How does a small protein hold on to a surface that is part greasy helix and part exposed strand? The site considered here, on the bacterial hydrolase TatD, offered leucines and phenylalanines to cover, backbone groups in need of hydrogen bonds, and a rim of charged side chains that are costly to take out of water.

The target sequence: MYKDEKIANYSQEHKDKIIGSRKKLQEFFFKSQLLLAKEHKLPVIIHNRDSKEDVLRILKEIDYKNFIFHCYSENLEYAEKLIAFSDICKISFS

The starting design, a 74-residue minibinder: MTEEEIEALRERLLDAFAEFLIENHIASDVEEAKEAFRRRMEKIFLRMLEDGDAVIDIDPDENFDDILELVPDN

All structures and binding effects described here were predicted by computer, not measured. At the start, the binder's three helices lay against the target's helical surface, and its single strand paired with the target's strand from P43 to H47. A script chose mutations in the binder, and each step was compared with the running best.

The first step combined A54I and F64Y. A54, on the binder's strand, only grazed the target's L42 and P43, while F64, in the third helix, rested against the target's L25, Q26 and F29. Affinity was expected to stay about the same, and the pair was set aside. I54 made firmer contact with L42 and Y64 kept the phenylalanine's partners, but the binder's F37 lost the target's F28. Small gains and losses may have cancelled.

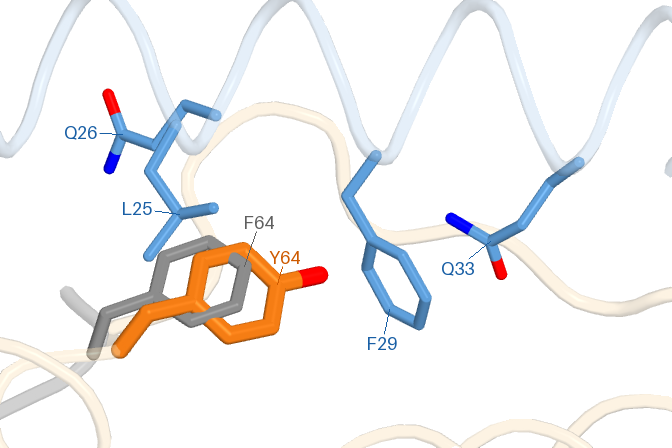
F64Y beside the target's L25, Q26, F29 and Q33, with the old side chain in gray, the new one in orange and target residues in blue. Here and below, any dashes link polar atoms that lie close in one sampled model; some don't hold up in repeat predictions, and the text doesn't count them.

Next came L9M and V55I. L9, in the first helix, touched the target's L36 and H40, and V55, on the strand, touched the target's P43 and I45. Together they were expected to enhance affinity, giving a new running best. M9 kept the same partners, and I55 leaned on I45 without P43. A flexible methionine or a slightly larger branched residue may have fitted better, but the contacts showed no obvious gain, and neither mutation could be credited alone.

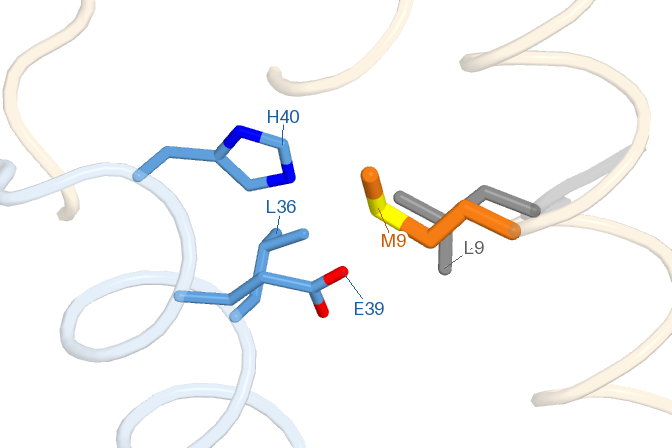
L9M with the target's L36, E39 and H40.

Step three paired F17L, at a first-helix residue lying against the target's L25 and F28, with D57Q, at a strand residue beside the target's H47. Predicted affinity hardly moved, so neither was kept. L17 touched F28 and F29, and Q57 hydrogen-bonded to H47, while the binder's N24 lost its hold on the target's K24. The contacts seemed to have been rearranged to no net advantage.

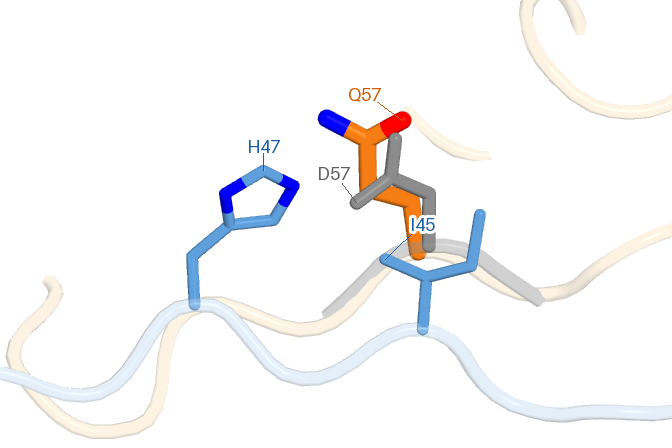
D57Q with the target's I45 and H47.

V71M, in the binder's tail, replaced a valine that just brushed the target's H14. No real change in affinity was expected, and the valine stayed. The longer methionine reached the target's K17, I18 and S21, but the binder's F37 and M48 lost the target's F28 and L36, respectively, possibly offsetting the gain.

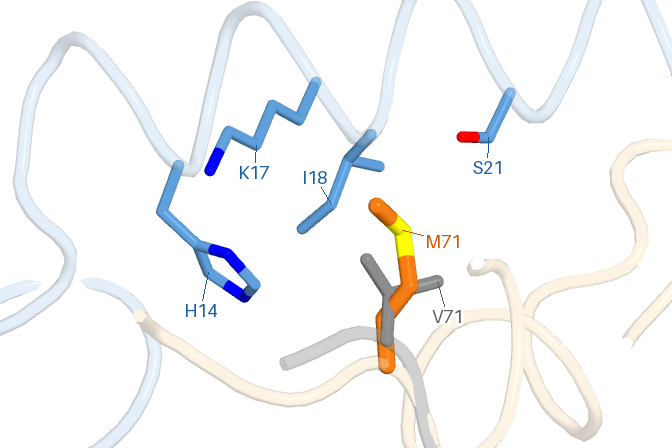
V71M with the target's H14, K17, I18 and S21.

The fifth step tried F17I with D73E. F17 lay against the target's L25 and F28, and D73, in the tail, against the target's H14. This pair was expected to leave affinity much as it was, and was dropped. E73 added a hydrogen bond to the target's S11. I17, like leucine before it, traded L25 for F29, and the binder's N24 again let go of the target's K24. Position 17 appeared to tolerate several hydrophobic shapes, although each came with a second mutation.

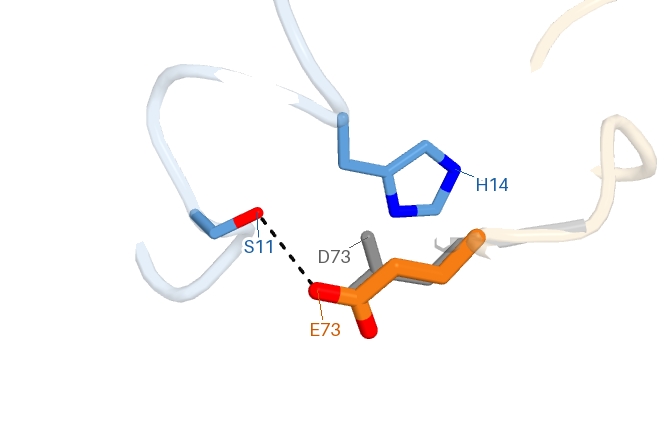
D73E with the target's S11 and H14.

N24E and I55T followed. N24, at the end of the first helix, hydrogen-bonded to the target's K24, and I55 sat against the target's I45. The running best was retained, with the variant's expected affinity about level. E24 formed a salt bridge with K24, and T55 touched both P43 and I45 of the target. An exposed salt bridge often earns little because water already satisfies both charges, which may have been the case here.

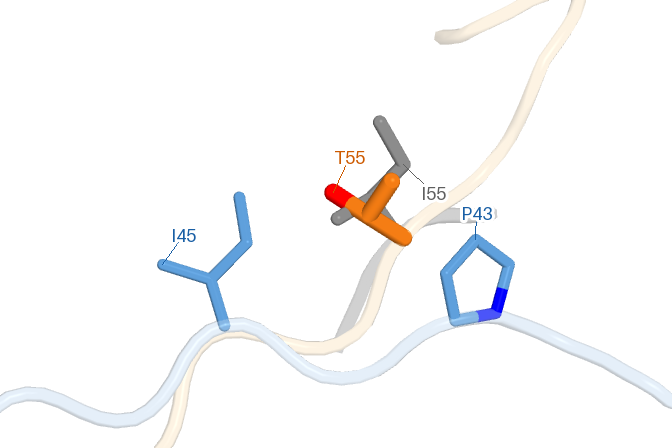
I55T with the target's P43 and I45.

Step seven introduced I58F and P60L. The binder's I58 touched the target's F30 and made a backbone hydrogen bond with the target's H47, while P60, in the following loop, skimmed the target's Q26. The mutations were expected neither to enhance nor to reduce affinity appreciably, and were not carried forward. F58 spread across the target's E27, F30, S51, D54 and V55, but its backbone bond to H47 was gone, and L60 still only skimmed Q26. Broader side-chain contact may have come at the price of strand pairing.

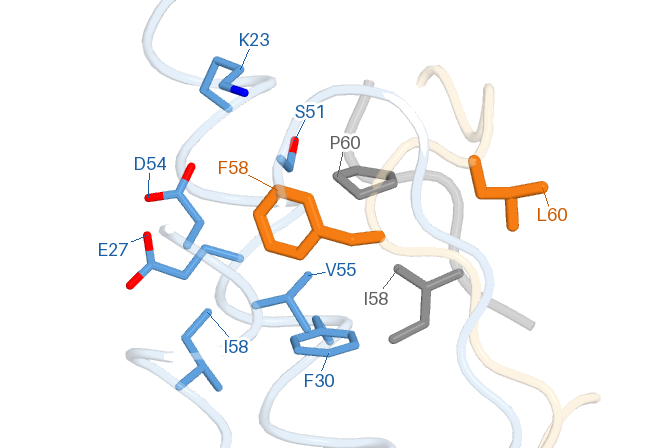
I58F and P60L, with the old binder overlaid on the new pose, near the target's E27, F30, S51, D54 and V55.

Then A16Y was combined with D57T. A16, in the first helix, was scarcely in contact with the target's F28, and D57 lay against the target's H47. The combination was expected to reduce affinity and was discarded. Y16 settled against F28 and T57 against the target's I45, but the binder's F17, F37 and F45 lost the target's L25, F28 and L36, respectively. The bulky tyrosine might have crowded the helical interface, though this step could not separate the two mutations.

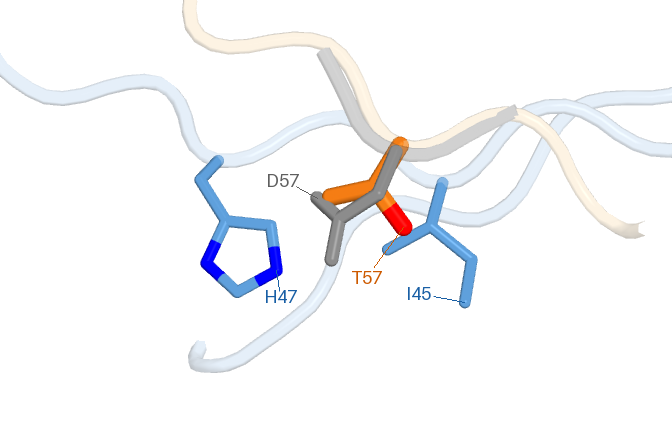
D57T with the target's I45 and H47.

In step nine, D73P replaced the tail aspartate next to the target's H14. An enhancement in affinity was expected, and the proline joined the running best. P73 still touched H14; elsewhere, the binder's I58 gained the target's L34 and M48 lost the target's L36. Proline removes a charge and restricts the backbone, so it may have steadied the tail in a way the flexible, acidic glutamate could not.

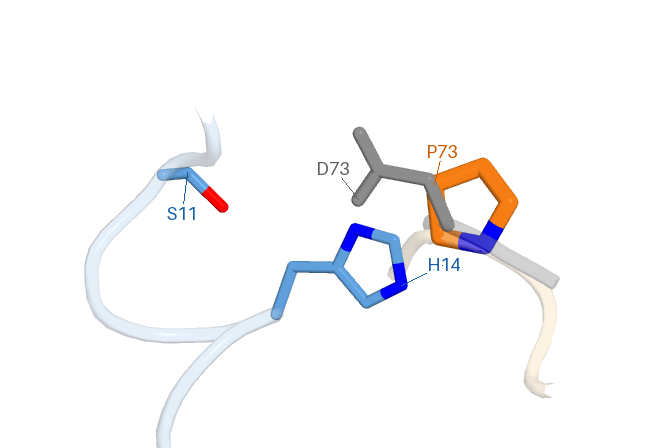
D73P with the target's S11 and H14.

V71M was then tried on this new background, where V71 touched the target's K17 and I18 and made a backbone hydrogen bond to the target's H14. Here it was expected to reduce affinity, so valine remained. M71 touched the target's K17 and S21 but no longer I18 or H14, and the binder's P73 also came away from H14. In step four the valine had had little to lose; now that it was well seated, replacing it apparently disturbed the tail.

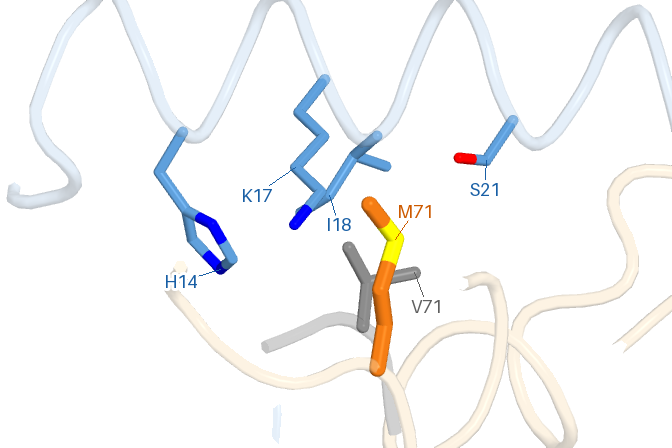
V71M with the target's H14, K17, I18 and S21.

Step eleven made D57T alone, removing an aspartate that touched and hydrogen-bonded to the target's H47. This was expected to enhance affinity and became the running best. T57 stayed against H47 without the hydrogen bond, and the binder shifted. In its first helix, M9 moved from the target's L36 and H40 to L35, I6 reached the target's E39, and R10 formed a salt bridge with that glutamate. Threonine's branched side chain suits a strand, which may have mattered more than hydrogen bonding, since glutamine had offered that bond without an evident gain. The reduction predicted in step eight therefore probably reflected A16Y or the different background.

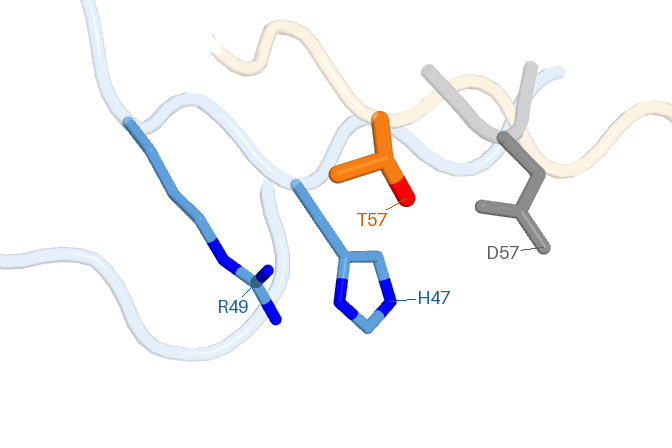
D57T, with the old binder overlaid on the new pose, beside the target's H47 and R49.

F45R changed a second-helix phenylalanine that lay against the target's L36 and H40. It was expected to reduce affinity sharply and was rejected. R45 found no stable partner, the binder moved, and its M48 lost the target's Q33 and L36. A charged side chain was probably a poor substitute for an aromatic ring over this largely nonpolar patch.

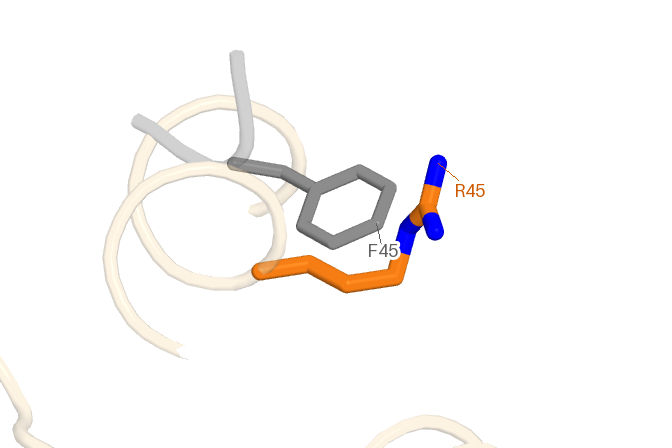
F45R, with the old binder overlaid on the new pose and no target residue near enough to draw.

R40G, in the same helix, removed an arginine resting on the target's F29. Expected affinity fell steeply, and the arginine was kept. G40 made no lasting contact, and the binder shifted, giving up the I6, M9 and R10 contacts gained in step eleven. Arginine can lie along an aromatic ring, whereas glycine offers no side chain and tends to weaken a helix; either loss could have contributed.

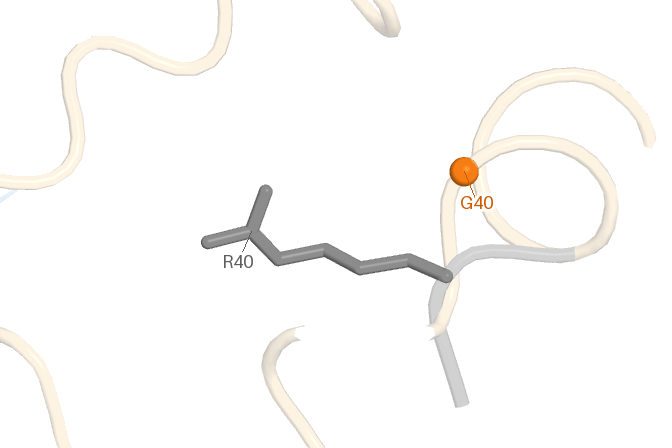
R40G, with the old binder overlaid on the new pose and no target residue near enough to draw.

R40W put a large aromatic residue in place of that same arginine on the target's F29. This too was expected to reduce affinity greatly, and it was not adopted. W40 did touch F29, yet the binder shifted and lost the same first-helix contacts. Covering F29 was evidently not enough. With glycine and tryptophan both disfavored, arginine's particular reach, flexibility or charge seemed to matter.

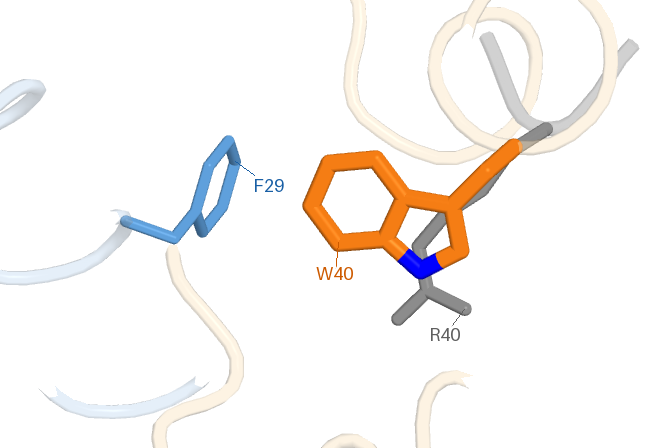
R40W, with the old binder overlaid on the new pose, next to the target's F29.

Step fifteen brought together M1I and M48L. M1, at the binder's N-terminus, touched the target's K38, and M48, in the second helix, touched the target's Q33 and L36. A large reduction in affinity was expected, and both methionines stayed. I1 moved to the target's H40, L48 only grazed the target's L36 and L42, and the shifted binder lost its I6 and R10 contacts with the target's E39. Leucine may have lacked methionine's reach, but M1I could also have been responsible.

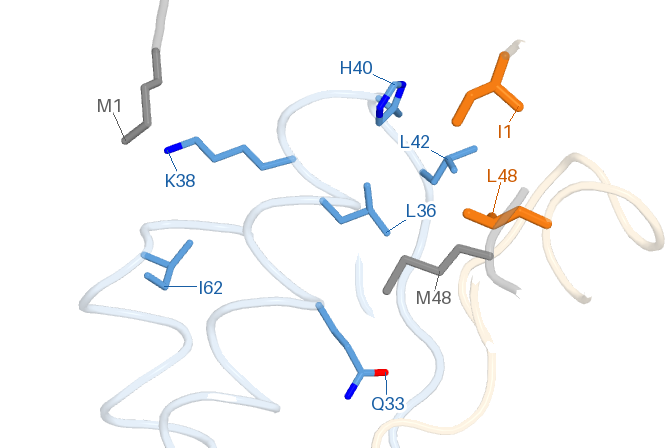
M48L and M1I with the target's Q33, L36, K38, H40, L42 and I62.

I26M and D59T altered two loops. I26 was only just within reach of the target's S21, while D59 made a salt bridge with the target's R49 and a backbone hydrogen bond to the target's Q26. The pair was expected to enhance affinity and was taken into the running best. M26 extended over the target's K17, I18 and S21, the binder's H25 gained a backbone hydrogen bond to K17, and T59 lay against R49 without the salt bridge. Better coverage around I18 may have outweighed the lost charge pair, though neither mutation was tested alone.

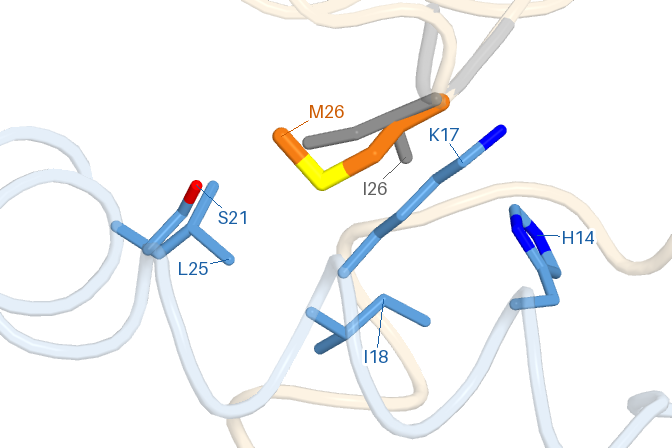
I26M, with the old binder overlaid on the new pose, near the target's H14, K17, I18, S21 and L25.

That design was the best overall. It carried L9M, I26M, V55I, D57T, D59T and D73P, had a confidently predicted interface, and was expected to have far higher affinity than the starting design.

The final sequence: MTEEEIEAMRERLLDAFAEFLIENHMASDVEEAKEAFRRRMEKIFLRMLEDGDAIITITPDENFDDILELVPPN

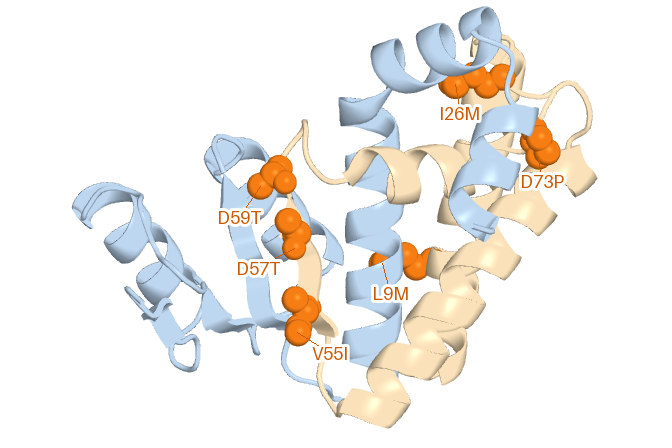
The final complex, with the target in pale blue, the binder in pale orange and the side chains that differ from the start as orange spheres.

For this target, the predictions favored a paired strand alongside a well-fitted hydrophobic face. The binder's A54, I56 and I58 supplied backbone hydrogen bonds along the target's P43 to R49, and threonine was preferred to aspartate at binder position 57. On the helical face, the favored design kept an aromatic F45 over the target's L36 and H40, a long, flexible M48 beside it, and R40 on the target's F29, while the binder's L13, F17, F20 and F37 covered the target's F28. The tail did best with a compact valine at 71 and proline at 73. Methionine at 9 and 26, isoleucine at 55 and threonine at 59 were supported only in pairs.

The predictions argued most strongly against arginine at binder position 45, glycine or tryptophan at 40, and the combination of M1I and M48L, and also gave reason to be wary of tyrosine at 16. Variants that added hydrogen bonds or salt bridges at the rim brought no clear predicted gain, so a new contact was best judged alongside what it displaced.